The target is a bacterial response regulator, possibly a single domain of it.

Target sequence: MAESPHVLIVDDSARMVALLKRWLERADFRVTGVTTIQEAFAFLDNHVTDWVITDVMLPTGDGMDILERARVQQPGAKVVVMTAFGSQATRQRALSLGAYAFLSKPFSSQALLAILTRSADAADSS

Starting binder sequence: QNFDELIKKAKTKEAFLKVYNLILNEAKERGDEDAIAMMEKYFEIVKDGSVERRLNLLEFMSDLLD

Co-folded model of the target and the binder:
């Protein structure tokens, strides 16, 4: 049957990665979680993903660089940017770089899943 | 421990603080330092925010302990 969509999670907190992975796997997504920008770059260079969910602030770099790398390497992937310390300027920068959505931490599983299940199919029903 | 019913009722700031401390104390009883640090960090971010943001924190905290 059709394969479930895949999500790459990038967050320096292993506990956050585990939580988001649990939420998304229960919603029938395939999930790969990484905690460093280097792992994220390696994944994007070598594997296909439908979604990227990345924190802005990482110990080894700026998550906006992950957004930019994904836009080049996997232009079909949708990128969601998240942060605990986002400003309106940070949000506008992420969106101007092509982010699909921006999430302020903490967010609910419902808020995350609403973004990942948001589609043009709702427009087709009219 | 299941916090779902308490979270649903935590719409005032007073109720929010009661439920926040209840869940935080559970994390402390377990000695779950990673959960405690995340809970306290996000509390400082949302404590004066909207009802929705505060409820999102409580659900997040409950899920951390689940």
């Amino acid at each position: 049957m059709a394969e479930s969509p895949h999500v790459l999670i990038v967050d320096d907190s292993a506990r956050m990665v585990a939580l988001l992975k649990r939420w998304l796997e229960r919603a029938d997504f395939r999930v790969t979680g990484v905690t460093t920008i280097q792992e994220a770059f390696a994944f994007l260079d070598n594997h296909v993903t439908d979604w990227v969910i990345t924190d802005v602030m990482l110990p080894t770099g700026d998550g906006m660089d992950i957004l930019e790398r994904a836009r080049v390497q996997q232009p079909g992937a949708k990128v969601v940017v998240m942060t605990a310390f986002g400003s309106q300027a940070t949000r506008q920068r992420a969106l101007s770089l092509g982010a699909y959505a921006f999430l302020s931490k903490p967010f609910s599983s419902q808020a995350l899943l609403a973004i990942l299940t948001r589609s043009a199919d709702a427009a087709d029903s009219s | 421990q299941n916090f779902d019913e308490l979270i649903k009722k935590a719409k005032t700031k007073e109720a929010f603080l009661k439920v926040y401390n209840l869940i935080l104390n559970e994390a402390k009883e377990r000695g779950d330092e990673d959960a405690i640090a995340m809970m306290e960090k996000y509390f400082e971010i949302v404590k004066d925010g909207s009802v929705e943001r505060r409820l999102n924190l409580l659900e997040f905290m409950s899920d951390l302990l689940d």

All structures and outcomes here come from computation, not from experiment.

## Variant 1

Are asparagine in place of Arg53 and isoleucine in place of Leu64 likely to strengthen binding?

Result: No, they probably weaken it. Both sit in the binder's helix 4. Arg53 hydrogen-bonds to the backbone of target Lys105, whereas the shorter asparagine only grazes target Pro106. Ile64 still rests against target Arg15 but lacks the backbone hydrogen bond Leu64 makes to it. Either loss could matter, and the starting design remains the incumbent.

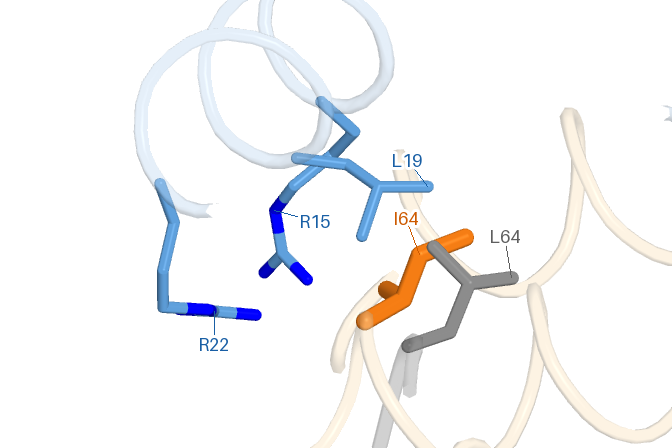
Isoleucine (new, orange) in place of Leu64 (old, gray), with target Arg15, Leu19 and Arg22 (blue). Throughout, dashed lines are the polar contacts of just the one model drawn; the discussion ignores those that don't recur across predictions.

## Variant 2

Is asparagine in place of Met38 positive, negative or null for affinity?

Result: Negative, most likely. Met38, in helix 3, lies against target Arg15 and Met16, while asparagine holds no lasting contact. The site seems to need methionine's reach and nonpolar surface.

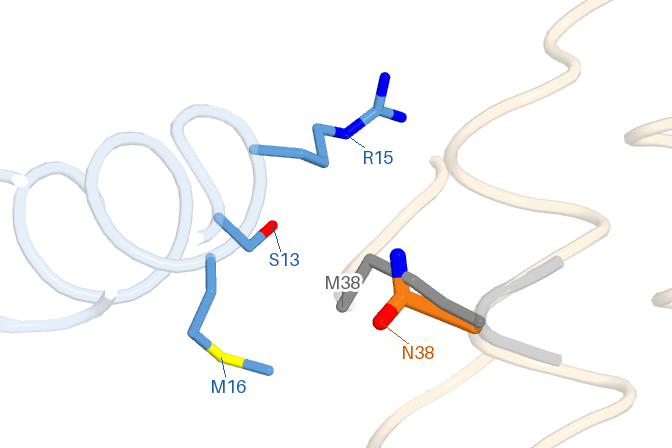
Asparagine in place of Met38, with target Ser13, Arg15 and Met16.

## Variant 3

With isoleucine in place of Leu57 and glutamine in place of Phe60, is the variant worse at binding than the incumbent?

Result: Yes, it is predicted to be far worse. In helix 4, Leu57 touches target Pro106, and Phe60 covers target Met16, Leu19 and Pro106. The variant cannot be placed reliably on the target. A polar amide plausibly suits this hydrophobic patch poorly, though Ile57 may share the blame.

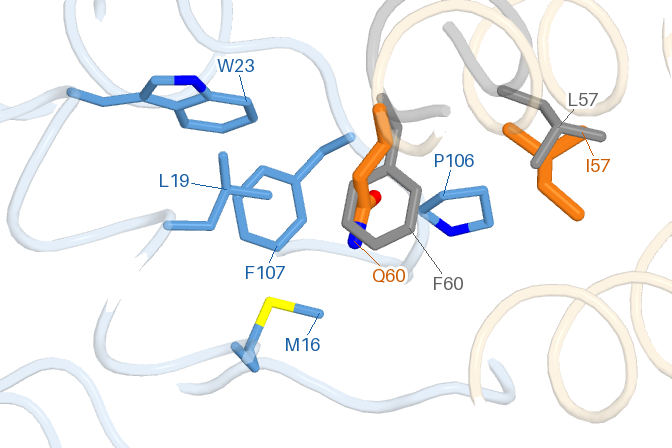
Glutamine in place of Phe60 and isoleucine in place of Leu57, with target Met16, Leu19, Trp23, Pro106 and Phe107.

## Variant 4

Is lysine in place of Gly49 likely to make the binder stickier toward the target?

Result: Yes, likely stickier. Position 49 is in the loop between helices 3 and 4, and neither residue keeps hold of the target, so contacts do not explain the gain. This variant becomes the incumbent.

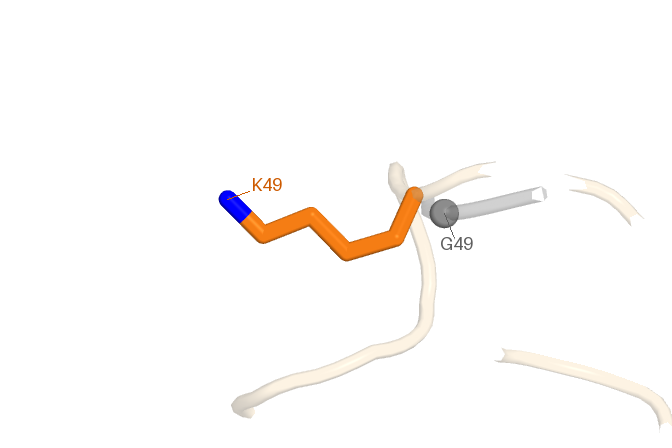
Lysine in place of Gly49, with no target residue near enough to draw.

## Variant 5

Are asparagine in place of Asp32 and glutamate in place of Phe60 likely to strengthen binding?

Result: No, they probably weaken it greatly, and no dependable binding arrangement emerges. Asp32, in a loop, forms a salt bridge with target Arg15 that neutral asparagine cannot make. Glutamate would bring a charge to the hydrophobic patch under Phe60. Either could be responsible.

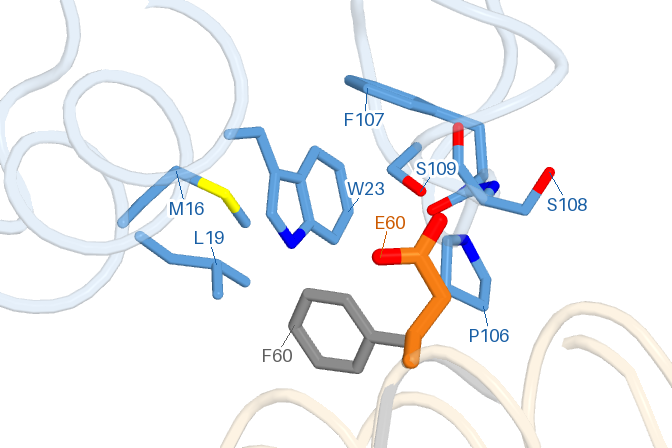
Glutamate in place of Phe60, overlaid on the earlier design's pose, with target residues including Met16, Leu19 and Pro106.

## Variant 6

How do asparagine in place of Ile45 and glutamate in place of Asp63 rate for affinity: positive, negative or null?

Result: Negative, most likely. Ile45, in helix 3, nestles against target Ala84 and Phe85, and polar asparagine lets go of both. Glu63, in helix 4, keeps aspartate's contacts with target Arg22 and Trp23 and adds a hydrogen bond to target Ser109. The lost packing is therefore the likelier cause.

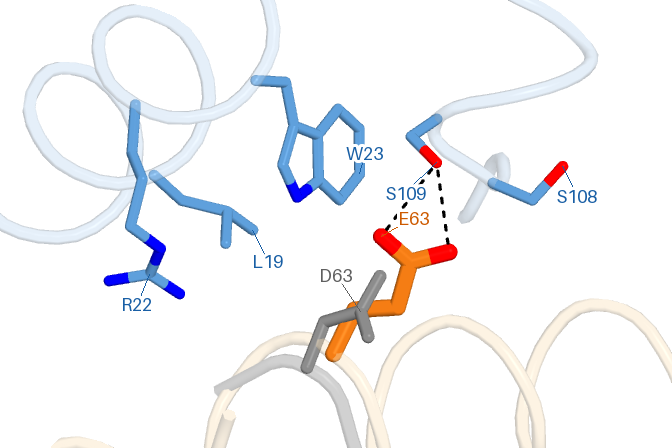
Glutamate in place of Asp63, with target residues including Arg22, Trp23 and Ser109.

## Variant 7

Does phenylalanine in place of Ala35 leave the binder worse at binding than the incumbent?

Result: Yes, far worse in the prediction. Ala35, in helix 3, only brushes target Arg15. The ring presses against that arginine, but binder Met38 loses contact with it. Farther off, binder Arg53 shifts its hydrogen bond from target Lys105 to Ser104, and binder Asp63 stops packing against target Trp23. The added bulk seems to push the interface out of position.

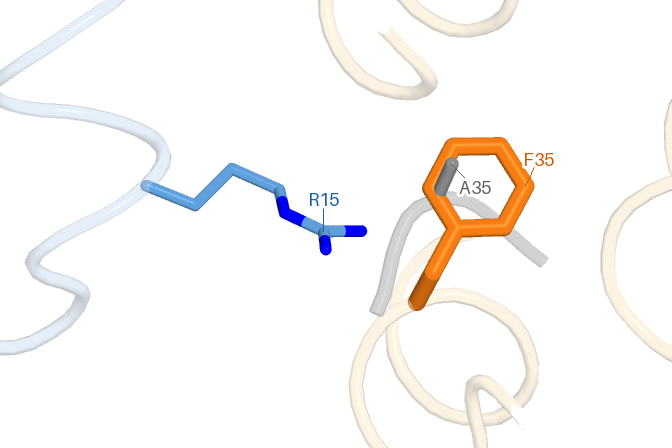
Phenylalanine in place of Ala35, with target Arg15.

## Variant 8

Are alanine in place of Ile45 and arginine in place of Asp63 likely to make the binder stickier?

Result: No, likely less sticky. Alanine still meets target Ala84 and Phe85, but offers less nonpolar surface. Arg63 stays against target Trp23 without aspartate's hydrogen bond to it, and puts a positive charge near target Arg22. Both replacements may contribute.

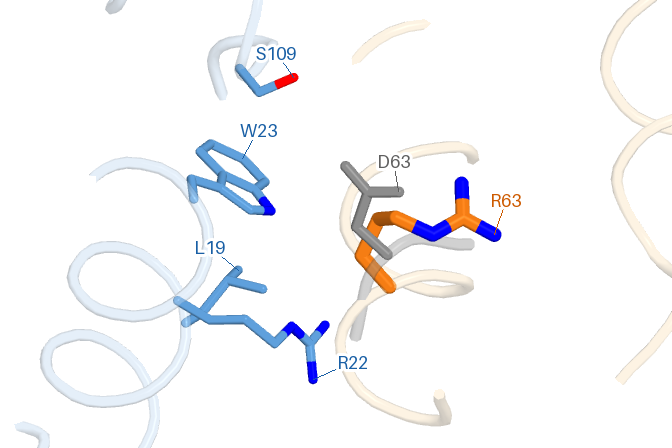
Arginine in place of Asp63, with target Leu19, Arg22, Trp23 and Ser109.

## Variant 9

Are aspartate in place of Asn56 and serine in place of Glu59 likely to strengthen binding?

Result: Yes, likely. Both are in helix 4. Asn56 leans on target Phe107, whereas aspartate only skims target Pro106, Phe107 and Ser108. Serine, like Glu59, hardly reaches target Ser108. Binder Arg53 gains a hydrogen bond to the backbone of target Pro106, which may help, though neither replacement can be credited alone. Both join the incumbent.

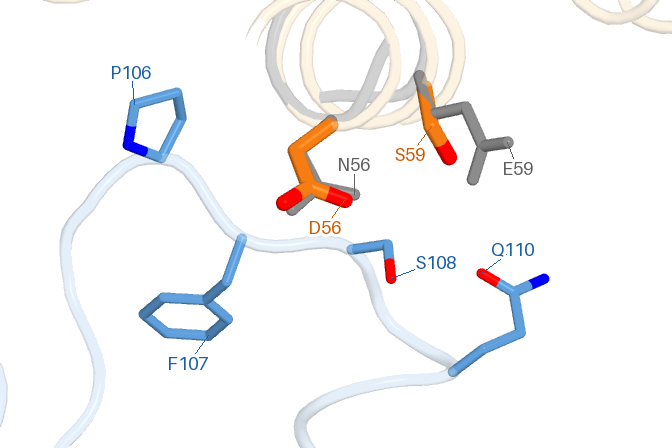
Aspartate in place of Asn56 and serine in place of Glu59, with target Pro106, Phe107, Ser108 and Gln110.

## Variant 10

Are glutamate in place of Lys41 and tyrosine in place of Arg53 positive, negative or null for affinity?

Result: Strongly negative, most likely. Lys41, in helix 3, lies along target Phe85, and Arg53 hydrogen-bonds to the backbone of target Lys105 and Pro106. Neither new residue keeps a stable contact. Glutamate is less suited to an aromatic face, and tyrosine lacks arginine's flexible reach and multiple hydrogen-bond donors.

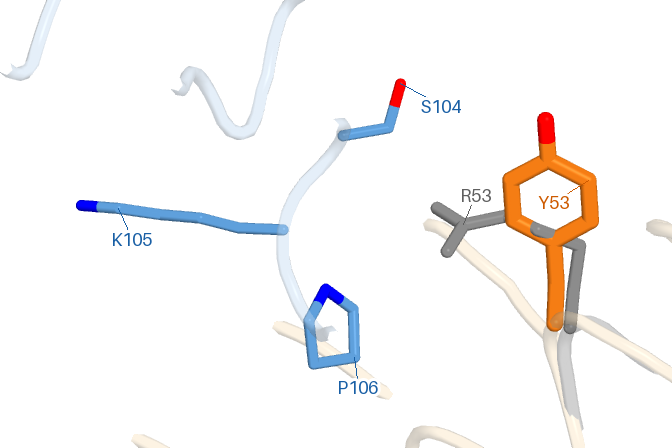
Tyrosine in place of Arg53, with target Ser104, Lys105 and Pro106.

## Variant 11

Is the variant with tyrosine in place of Ala35 and threonine in place of Arg53 a worse binder than the incumbent?

Result: Yes, it is expected to be much worse. Tyr35 settles against target Arg15, while binder Met38 loses target Arg15 and Met16, and binder Tyr42 also loses Met16. This resembles the apparent crowding by phenylalanine at 35. Threonine seems too short to make Arg53's backbone hydrogen bonds, which may add to the cost.

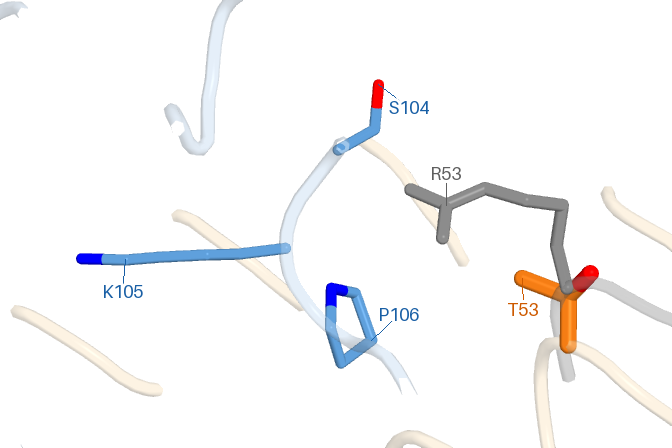
Threonine in place of Arg53, with target Ser104, Lys105 and Pro106.

## Variant 12

Are asparagine in place of Ala35 and methionine in place of Phe60 likely to make the binder stickier?

Result: No, likely far less sticky. Met60 retains phenylalanine's target partners, Met16, Leu19 and Pro106. Asn35 moves in against target Arg15, and binder Leu64 loses its backbone hydrogen bond to that arginine. The contacts change little for so large a drop, but crowding at 35 or a poorer fit without the ring could contribute.

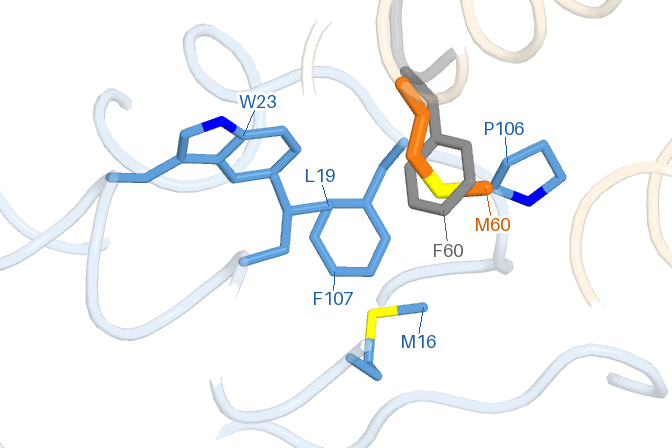
Methionine in place of Phe60, with target Met16, Leu19, Trp23, Pro106 and Phe107.

## Variant 13

Are threonine in place of Asp34 and alanine in place of Asp56 likely to strengthen binding?

Result: Yes, likely. In helix 3, Thr34 sits against target Arg15, which aspartate scarcely touches. Ala56 turns a glancing contact with target Phe107 into packing. Small, uncharged side chains may fit these spots more closely, although their separate effects are unknown. Binder Arg53 loses its hydrogen bond to target Pro106, so that bond appears dispensable. Both replacements enter the incumbent.

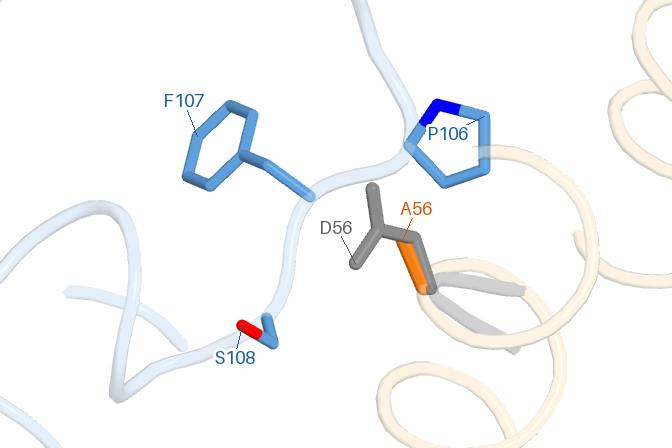
Alanine in place of Asp56, with target Pro106, Phe107 and Ser108.

## Variant 14

How do glutamate in place of Asp32 and tyrosine in place of Phe60 rate for affinity?

Result: Strongly negative, most likely. Both look conservative, yet the variant finds no trustworthy position on the target. Tyrosine's hydroxyl may not fit the hydrophobic patch, or the longer glutamate may misalign the salt bridge with target Arg15.

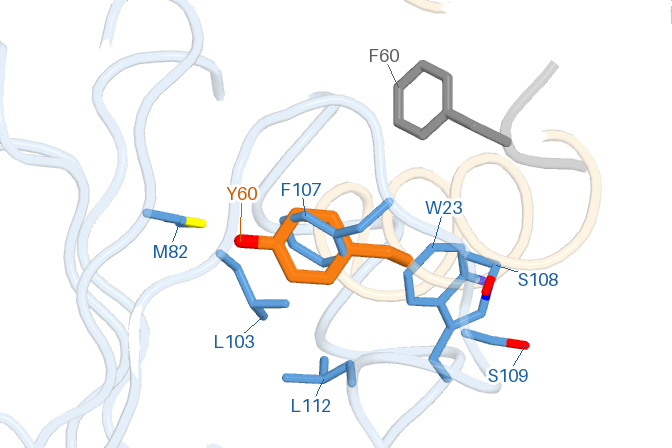
Tyrosine in place of Phe60, overlaid on the earlier design's pose, with target residues including Trp23, Met82, Leu103 and Phe107.

## Variant 15

With isoleucine in place of Leu57, is the variant worse at binding than the incumbent?

Result: Yes, it is predicted to be worse. Both residues contact target Pro106, but the incumbent's salt bridge from binder Asp66 to target Arg26 disappears. Branching nearer the backbone may nudge helix 4. The drop is smaller than in variant 3, suggesting that Gln60 added harm there.

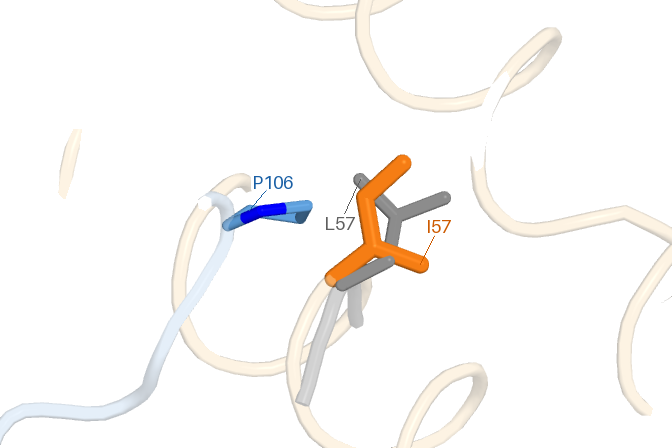
Isoleucine in place of Leu57, with target Pro106.

## Variant 16

Is histidine in place of Ser59 likely to make the binder stickier?

Result: No, likely about unchanged. Both side chains merely graze target Ser108, which suggests a tolerant position at the interface's edge. The incumbent keeps serine.

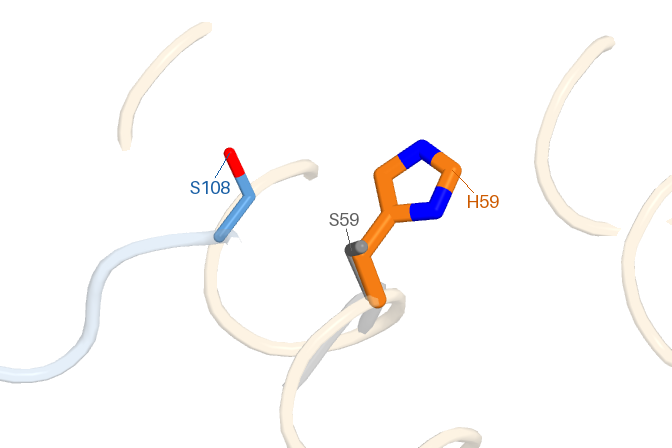
Histidine in place of Ser59, with target Ser108.

## Variant 17

Are glutamine in place of Ser59 and aspartate in place of Leu64 likely to strengthen binding?

Result: No, they probably weaken it. Gln59 makes fuller contact with target Ser108. Asp64 still touches target Leu19, and trades leucine's packing and backbone hydrogen bond with target Arg15 for a salt bridge. New hydrogen bonds also form, but binder Lys41, Ile45 and Val46 lose contact with target Phe85, Ala84 and Pro106, respectively. The polar gains apparently fail to repay the lost packing.

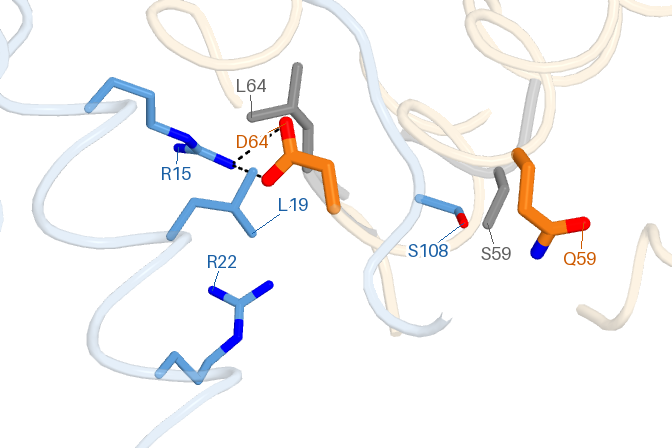
Aspartate in place of Leu64 and glutamine in place of Ser59, with target Arg15, Leu19, Arg22 and Ser108.

## Variant 18

Are arginine in place of Tyr42 and alanine in place of Val46 positive, negative or null for affinity?

Result: Strongly negative, most likely. In helix 3, Tyr42 spans target Met16, Lys105 and Pro106, and Val46 also touches Pro106. How the variant would sit is uncertain. Together the replacements presumably strip nonpolar cover from the proline and bring a like charge near the lysine.

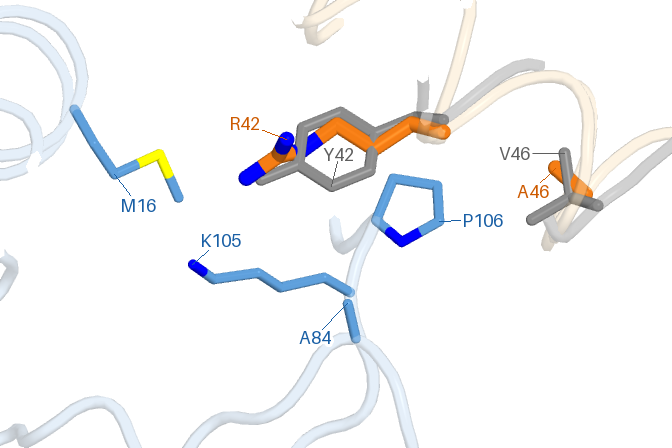
Arginine in place of Tyr42 and alanine in place of Val46, with target Met16, Ala84, Lys105 and Pro106.

## What the predictions favor

The best design is variant 13, which carries Thr34, Lys49, Ala56 and Ser59. It is predicted to bind far better than the starting design, with a confidently modelled interface.

Final binder sequence: QNFDELIKKAKTKEAFLKVYNLILNEAKERGDETAIAMMEKYFEIVKDKSVERRLALLSFMSDLLD

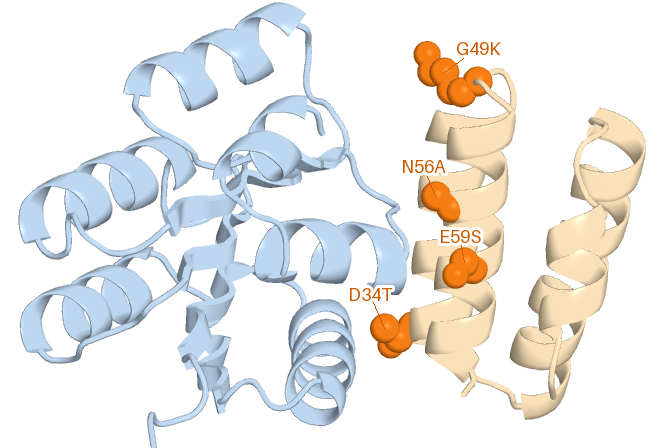
The final complex, target pale blue and binder pale orange, with side chains that differ from the start as orange spheres.

The predictions favor a hydrophobic center built from the binder's helices 3 and 4. Met38, Tyr42, Val46, Leu57, Phe60 and Leu64 cover target Met16, Leu19 and Pro106, while Ile45 and Lys41 cover the surface at target Ala84 and Phe85. Every variant that alters Phe60 fares far worse, although each carries a second replacement.

Around this center, they favor Arg53 reaching the backbone of target Lys105, Asp63 hydrogen-bonding to target Trp23, and Asp32 and Asp66 pairing with target Arg15 and Arg26. The favorable replacements are peripheral: threonine at 34 together with alanine at 56, and lysine at 49 for reasons the contacts leave open. Position 59 accepts serine or histidine about equally.

They disfavor anything larger than alanine at binder position 35, polar or charged replacements in the hydrophobic center, isoleucine at 57, and new polar contacts gained at the expense of existing packing.